# Substitutions in an antibody Fv against a STAS domain protein

The starting design is an antibody Fv that sits on a largely helical face, and the adjoining loops, of a STAS domain-containing protein from Pseudomonadota.

Target: MIRREGDMLVLEGAVTFDTVPELISAAEEHFRQGAAAIDFAAVTEVDSAAVALVIEWVRQAERANVALRLVNLPASMQNLAKLYGVSELLQPANA

Starting design: VH: EVTLKESGPALVKPTQTLTLTCTFSGFSLSTFAMAVGWIRQPPGKALEWLANINWRDKKYYNPSLKNRLTISKDTSKNQVVLTMTNMDPVDTATYYCARGTIIGFDVWGQGTMVTVSS VL: DIQMTQSPSSLSASVGDRVTITCLASEDIGVLLAWYQQKPGKAPKLLIYANIFLESGVPSRFSGSGSGTDYTLTISSLQPEDFATYYCQQALNGLFTFGGGTKVEIK

Here is the predicted structure of the unmutated complex.
Amino acid sequence: MIRREGDMLVLEGAVTFDTVPELISAAEEHFRQGAAAIDFAAVTEVDSAAVALVIEWVRQAERANVALRLVNLPASMQNLAKLYGVSELLQPANA
Amino acid sequence: EVTLKESGPALVKPTQTLTLTCTFSGFSLSTFAMAVGWIRQPPGKALEWLANINWRDKKYYNPSLKNRLTISKDTSKNQVVLTMTNMDPVDTATYYCARGTIIGFDVWGQGTMVTVSS
Amino acid sequence: DIQMTQSPSSLSASVGDRVTITCLASEDIGVLLAWYQQKPGKAPKLLIYANIFLESGVPSRFSGSGSGTDYTLTISSLQPEDFATYYCQQALNGLFTFGGGTKVEIK
């Protein structure tokens, strides 16, 4: 489930192969309306589909001219990104 | 509209260095998660990835060719340059540049045919 | 170095057929897989990225499935415009490998 709090999109529950297809379509209009961050604090489960979701959301945000931020990433998701060599995607550029 | 176009010589002699330029428009290589890559295809054969350069100037090379390849970018000119040393007739191929994200290439140039022969 | 073994190398099918193409990765690549279509004399066109997402404008008869090392592209009902060569591609650690390609021909 995804809900909006100001400029933040809050994810709740599982982010897995079973849930990612529904999550994909839920966020794009929010990016066009100025959402600029994704909060993972309430996420309870992830698998490798969570990495795919972030890749798609980066593309959606880019089309909307949004500099996307990711906050409160689960350790399990950071470990998956490291395993696959895509940790750079999960660490927003502050340089 | 995103576009990419390859330029460089159509004919190269064996042992010479090939230099190819990708000129693109409609996006900036300074944008987060953007990349440009080079892919080649010998006539009638499969695609072969050569190199990528990303928005942080990080460079990735096909391990079997890395000692022959150099990739660079000029963000102010919207250009990416590939250099391949010690060309051989087996390197005869169509060379493509393409816009990449982390996983794949969503927009491709038309390709440029490079023939390596005496 | 990741090897991608794509099969079959060619197939013949009729309009309306269900077509499946497989790619085997030499190690777990997770969601780091893309599928491309290439018609003669043209650049490749991205069909599917991150294993499960259709690129914009790609018909829904195309789908990707699989995980770990085994991946499948399915065309649920082949159309005349689908006769082309198809490639898979992995992206583990920023190093890309294409499969050998599958040529889909009219029967």
């Amino acid at each position: 489930m995804i809900r909006r709090e100001g400029d933040m999109l809050v994810l709740e529950g599982a982010v897995t192969f079973d849930t990612v297809p529904e999550l994909i379509s839920a966020a794009e209009e929010h990016f066009r309306q100025g959402a600029a961050a994704i909060d993972f604090a309430a996420v309870t489960e992830v698998d490798s589909a969570a990495v795919a979701l972030v890749i798609e959301w980066v593309r959606q945000a880019e089309r909307a001219n949004v500099a996307l931020r990711l906050v409160n990433l689960p350790a399990s998701m950071q470990n998956l990104a490291k395993l696959y060599g895509v940790s750079e995607l999960l660490q927003p550029a502050n340089a | 509209e995103v576009t990419l176009k390859e330029s460089g010589p159509a004919l190269v002699k064996p042992t010479q260095t090939l230099t190819l330029t990708c000129t693109f428009s409609g996006f900036s290589l300074s944008t987060f998660a953007m990349a440009v890559g080079w892919i080649r295809q010998p006539p009638g054969k499969a695609l072969e990835w050569l190199a990528n350069i990303n928005w942080r100037d990080k460079k990735y090379y096909n391990p079997s060719l890395k000692n022959r390849l150099t990739i660079s970018k000029d963000t102010s000119k919207n250009q990416v340059v590939l250099t391949m040393t010690n060309m051989d007739p087996v390197d005869t191929a169509t060379y493509y540049c393409a816009r990449g994200t982390i996983i794949g290439f969503d927009v491709w140039g038309q390709g440029t045919m490079v023939t390596v022969s005496s | 170095d990741i090897q991608m073994t794509q099969s079959p190398s060619s197939l013949s099918a009729s309009v309306g057929d269900r077509v499946t193409i497989t790619c085997l990765a030499s190690e777990d690549i997770g969601v780091l897989l893309a599928w491309y279509q290439q018609k003669p004399g043209k650049a490749p066109k991205l069909l599917i990225y991150a294993n499960i997402f259709l690129e914009s404008g790609v018909p829904s008869r195309f789908s990707g499935s699989g995980s770990g090392t085994d991946y499948t592209l399915t065309i649920s009902s082949l159309q005349p415009e689908d006769f082309a060569t198809y490639y898979c591609q992995q992206a583990l650690n920023g190093l890309f490998t294409f499969g050998g390609g599958t040529k889909v021909e009219i029967k």

Binder residues carry HC (heavy chain) or LC (light chain) and are numbered sequentially along each chain; unprefixed residues belong to the target. All structures and outcomes are computed rather than measured, with each effect coming from a comparison of predicted interfaces.

The light chain covers F17, V20, I24 and A52 and also meets Y84. The heavy chain lies against I55, V58 and L89. Salt bridges join HC R56 to E88, and both HC D106 and LC E55 to R59. Each mutant is compared with the current lead, initially this design.

## LC G30Y

LC G30Y is expected to be a much weaker binder. The CDR-L1 glycine only grazes Y84, and the tyrosine mutant cannot be placed reliably on the target. The loop may need glycine's small size or backbone freedom.

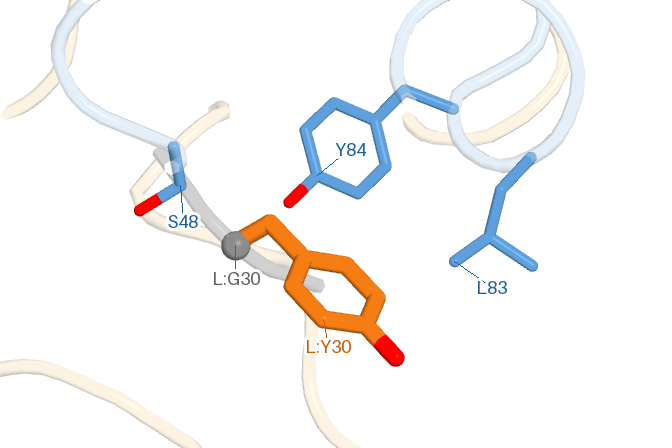
LC G30Y near S48, L83 and Y84, with the old residue gray, the new one orange and the target blue. Each close-up shows one of several predicted models, with close polar atoms joined by dashes; the text follows the consensus of the predictions, so the two can differ.

## HC N54Y and LC L92W

With HC N54Y and LC L92W, the modelled interface deteriorates sharply. In the current lead, HC N54 brushes E88 and LC L92 rests on Y84. The mutant has no dependable binding pose. Either larger ring could crowd the interface, but their effects cannot be separated.

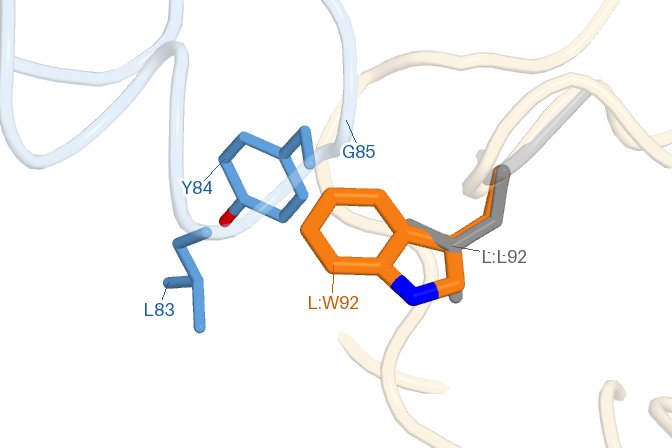
LC L92W, laid onto the earlier design's pose, beside L83, Y84 and G85.

## HC I102E and LC V31I

Combining HC I102E with LC V31I is expected to give a weaker binder. HC I102 packs against V86 and L89, whereas the glutamate puts a negative charge near E88. LC I31 keeps the valine's contacts with S48 and A52 but loses F17, and HC W55 gains L89. Charge repulsion and lost hydrophobic packing are plausible causes, though neither substitution is tested alone.

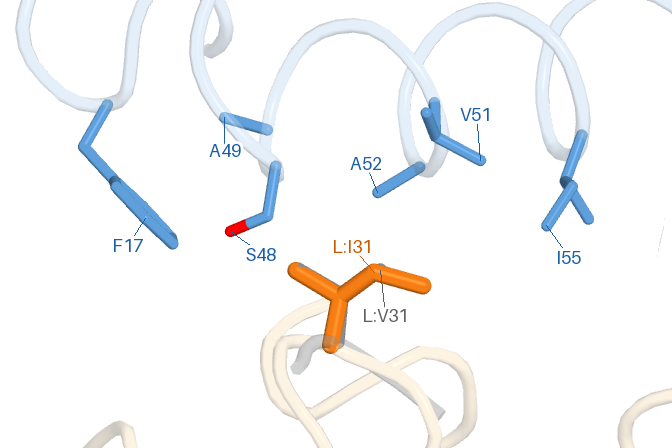
LC V31I among F17, S48, A49, V51, A52 and I55.

## LC G30I

LC G30I makes the modelled interface deteriorate severely. Glycine sits at the edge of Y84, while isoleucine leaves the complex too uncertain to read contacts from. A branched aliphatic side chain seems no easier to accommodate than a ring.

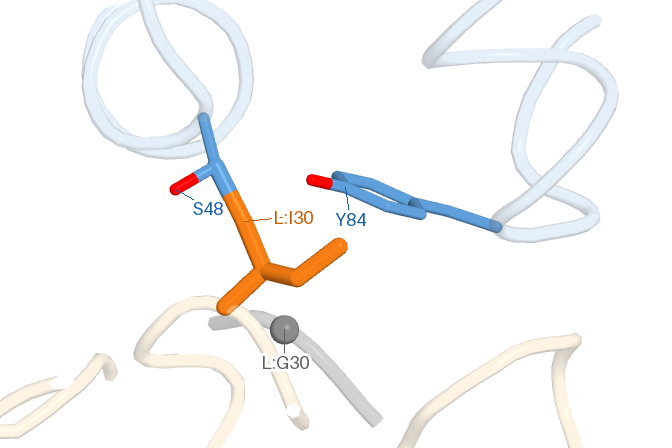
LC G30I beside S48 and Y84.

## HC R56N and LC I52M

With HC R56N and LC I52M, the modelled interface improves, and this mutant becomes the current lead. LC I52 touches F17; the longer, flexible methionine also reaches A49 and A52. HC N56 gives up the arginine's salt bridge to E88 and hydrogen bond to the Q91 backbone, but HC K58 now pairs with E88. Broader packing with a replacement salt bridge may explain the gain, which belongs to the pair.

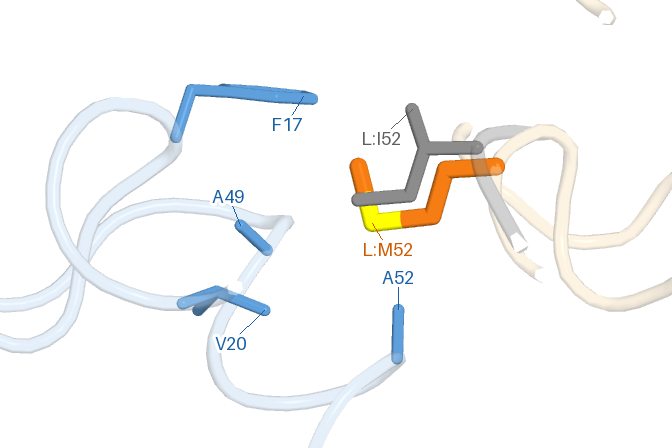
LC I52M with F17, V20, A49 and A52.

## HC F32S and LC N93V

The mutant carrying HC F32S and LC N93V is expected to be a weaker binder. The HC F32 ring lies against V58 and L89, while serine merely skims E62. LC V93 preserves the asparagine's backbone hydrogen bond to Y84. Elsewhere, LC L32 loses V86 and LC M52 loses A52, although LC V31 gains F17. Removal of the ring is the likelier cause, but it is not isolated.

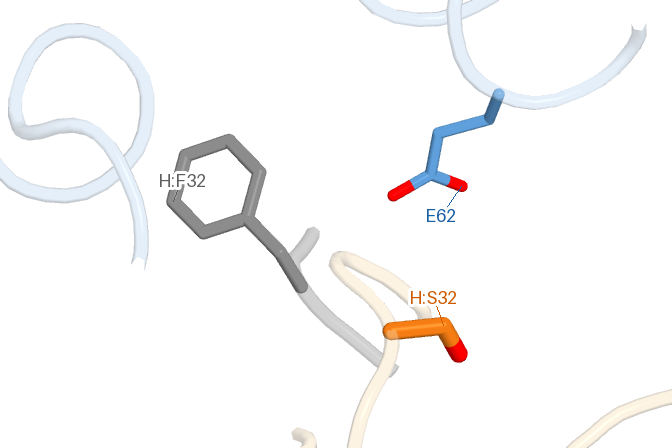
HC F32S near E62, with the old binder laid onto the new pose.

## LC G30V/A50N

The modelled interface deteriorates greatly with LC G30V/A50N. Beforehand, LC G30 lightly touches Y84 and LC A50 sits against A52; afterwards, no trustworthy pose emerges. This fits the other glycine replacements, though a larger, polar residue facing A52 could also contribute.

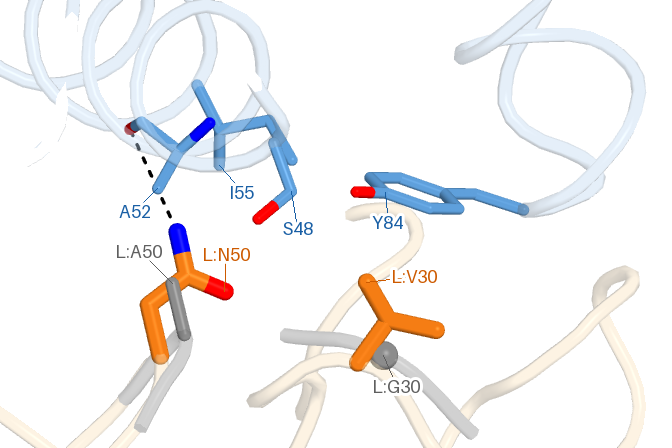
LC G30V/A50N with S48, A52, I55 and Y84.

## LC F53L

LC F53L leaves the modelled interface about as good as before and is not carried forward. Phenylalanine spans V20, I24, A52, L53 and E56 of the target, while leucine retains only I24 and E56. LC M52 loses A52, and LC Y49 shifts its packing from E56 to I55. New packing and a hydrogen bond between LC D28 and Y84 may offset the smaller footprint.

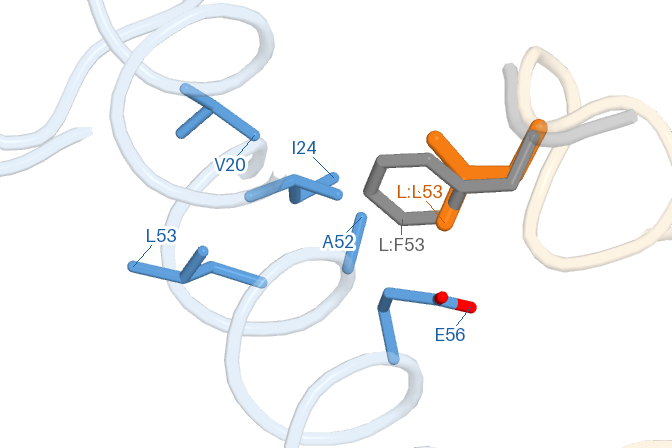
LC F53L against target V20, I24, A52, L53 and E56.

## HC G104L

HC G104L is expected to be a stronger binder and becomes the current lead. This CDR-H3 glycine makes no consistent target contact, whereas leucine lies against R59. LC V31 also picks up F17. Arginine has a hydrocarbon stem beneath its charged tip, and leucine probably fills unused space alongside it.

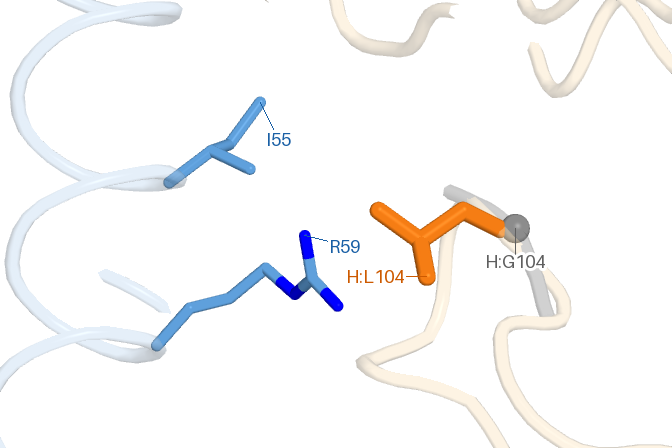
HC G104L beside I55 and R59.

## HC Y60N and LC I29F

With HC Y60N and LC I29F, the modelled interface deteriorates. HC Y60 has a marginal contact with E88 that asparagine does not maintain, and LC position 29 only grazes Y84 with either side chain. HC K58 loses packing against E88 and LC V31 loses V51, while LC F53 gains target L53. The cost may be indirect, through altered support of the loops.

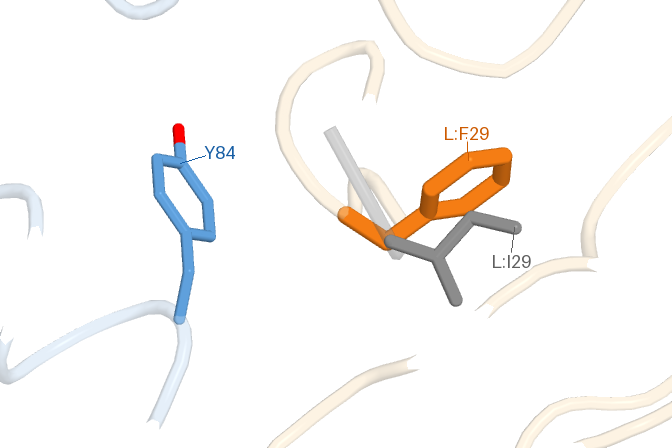
LC I29F near Y84.

## LC V31I/N93S

LC V31I/N93S is expected to bind about as well as the current lead, which stays. LC I31 keeps F17, S48 and A52 and trades V51 for Y84. LC S93 retains the hydrogen bond to Y84, as suits a bond made between backbones.

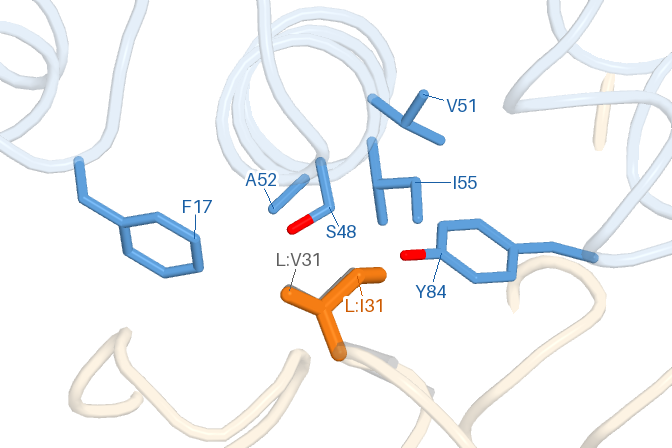
LC V31I among F17, S48, V51, A52, I55 and Y84.

## LC E55Q/N93H

Predicted binding is essentially unchanged by LC E55Q/N93H, and neither substitution is kept. Glutamine turns the LC E55 salt bridge with R59 into a hydrogen bond. Histidine keeps the backbone bond to Y84, adds a hydrogen bond to the L83 backbone and touches G85. LC D28 also bonds to Y84. These gains may balance the lost charge pair.

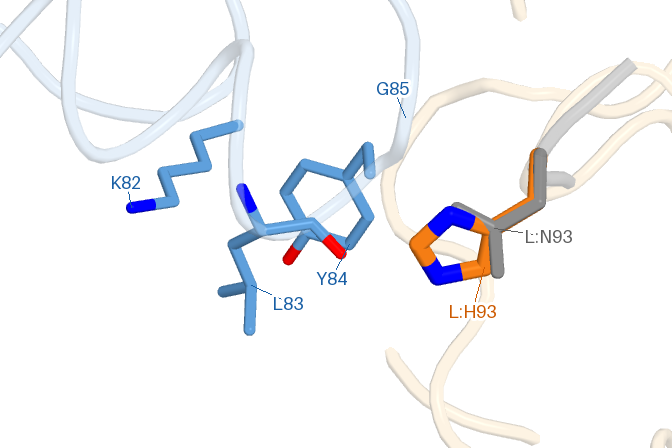
LC N93H beside K82, L83, Y84 and G85.

## LC G30E

LC G30E is expected to be a far weaker binder. Unlike glycine, glutamate packs against Y84 and hydrogen-bonds to it, but neighbouring LC V31 loses F17 and V51. Together with the tyrosine, isoleucine and valine mutants, this suggests that a side chain here disturbs how CDR-L1 sits, even when it makes contacts of its own.

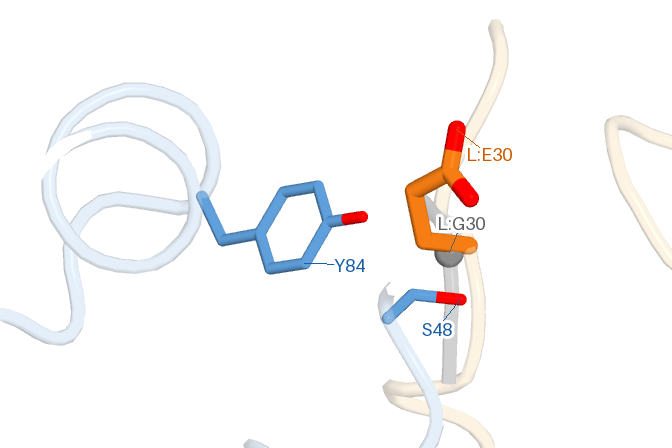
LC G30E beside S48 and Y84.

## HC M34I and LC I29V

With HC M34I and LC I29V, the modelled interface holds level, and the current lead stays. Isoleucine loses the methionine's contact with E62, while LC V29 remains at the fringe of Y84, like the isoleucine it replaces. The packing against E62 appears to contribute little.

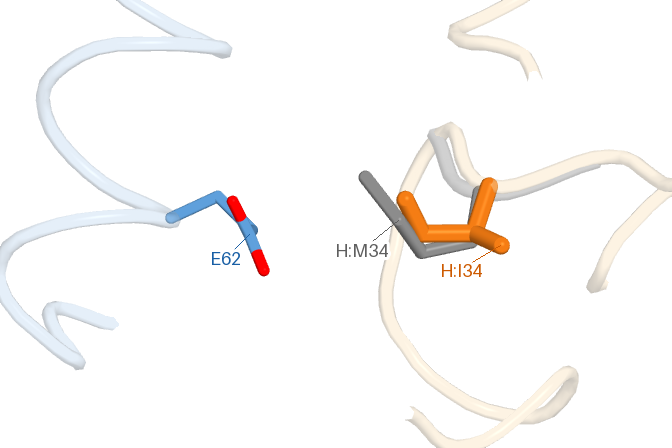
HC M34I near E62.

## HC F32Y/I103V

The modelled interface improves with HC F32Y/I103V, and both substitutions are kept. HC Y32 retains V58, packs against Q91 and P92 in place of L89, and finds backbone hydrogen-bond partners in E88, L89, L90 and Q91. HC V103 touches I55 as isoleucine does. HC D106 gains packing against R59 and LC D28 bonds to Y84, while HC K58 loses packing against E88. The new hydroxyl plausibly anchors the ring to exposed backbone, but no mutant separates the two substitutions.

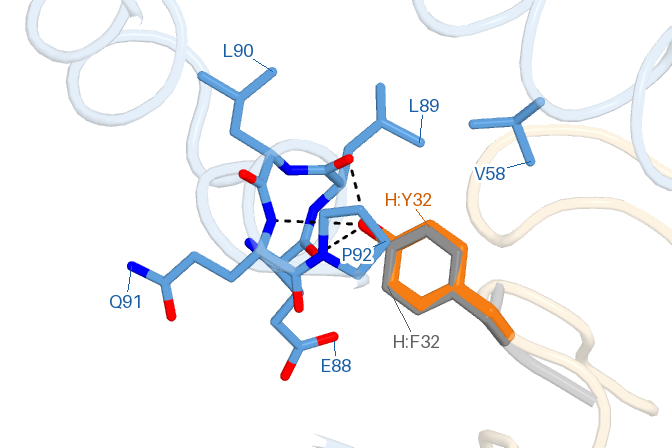
HC F32Y with V58, E88, L89, L90, Q91 and P92.

## HC F32Y/R56N/I103V/G104L and LC I52M

The best design overall carries these substitutions. It is expected to be a much stronger binder than the start, and its interface is predicted with confidence.

Final design: VH: EVTLKESGPALVKPTQTLTLTCTFSGFSLSTYAMAVGWIRQPPGKALEWLANINWNDKKYYNPSLKNRLTISKDTSKNQVVLTMTNMDPVDTATYYCARGTIVLFDVWGQGTMVTVSS VL: DIQMTQSPSSLSASVGDRVTITCLASEDIGVLLAWYQQKPGKAPKLLIYANMFLESGVPSRFSGSGSGTDYTLTISSLQPEDFATYYCQQALNGLFTFGGGTKVEIK

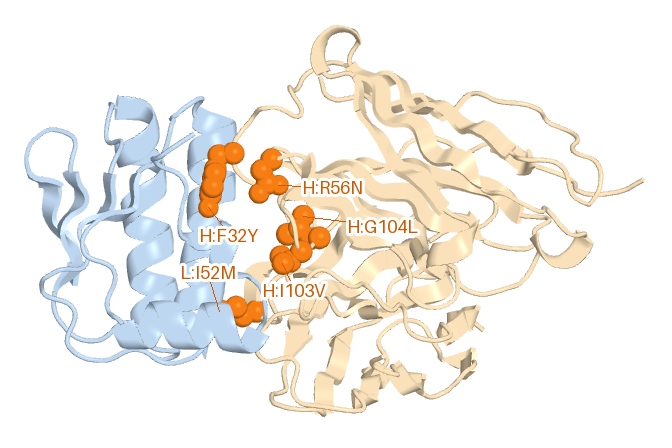
The whole final complex, with the target pale blue, the binder pale orange and side chains that differ from the start as orange spheres.

## What this target wants from a binder

The predictions favor hydrophobic cover over F17 and A52, supplied by LC V31, LC A50 and LC M52. Around R59 they favor leucine at HC 104, alongside the acidic HC D106 and LC E55. HC 32 appears to need an aromatic ring against V58, with tyrosine also reaching the backbone from E88 to Q91. E88 is met by HC K58 and hydrogen bonds from HC N54 and HC Y60, so arginine at HC 56 seems dispensable.

There is apparent latitude at LC 93, which holds Y84 through its backbone, and for leucine at LC 53 or isoleucine at HC 34. Paired substitutions argue, with less certainty, against an acid at HC 102, serine at HC 32, HC N54Y with LC L92W, and HC Y60N with LC I29F. Most consistently, the predictions favor keeping glycine at LC 30.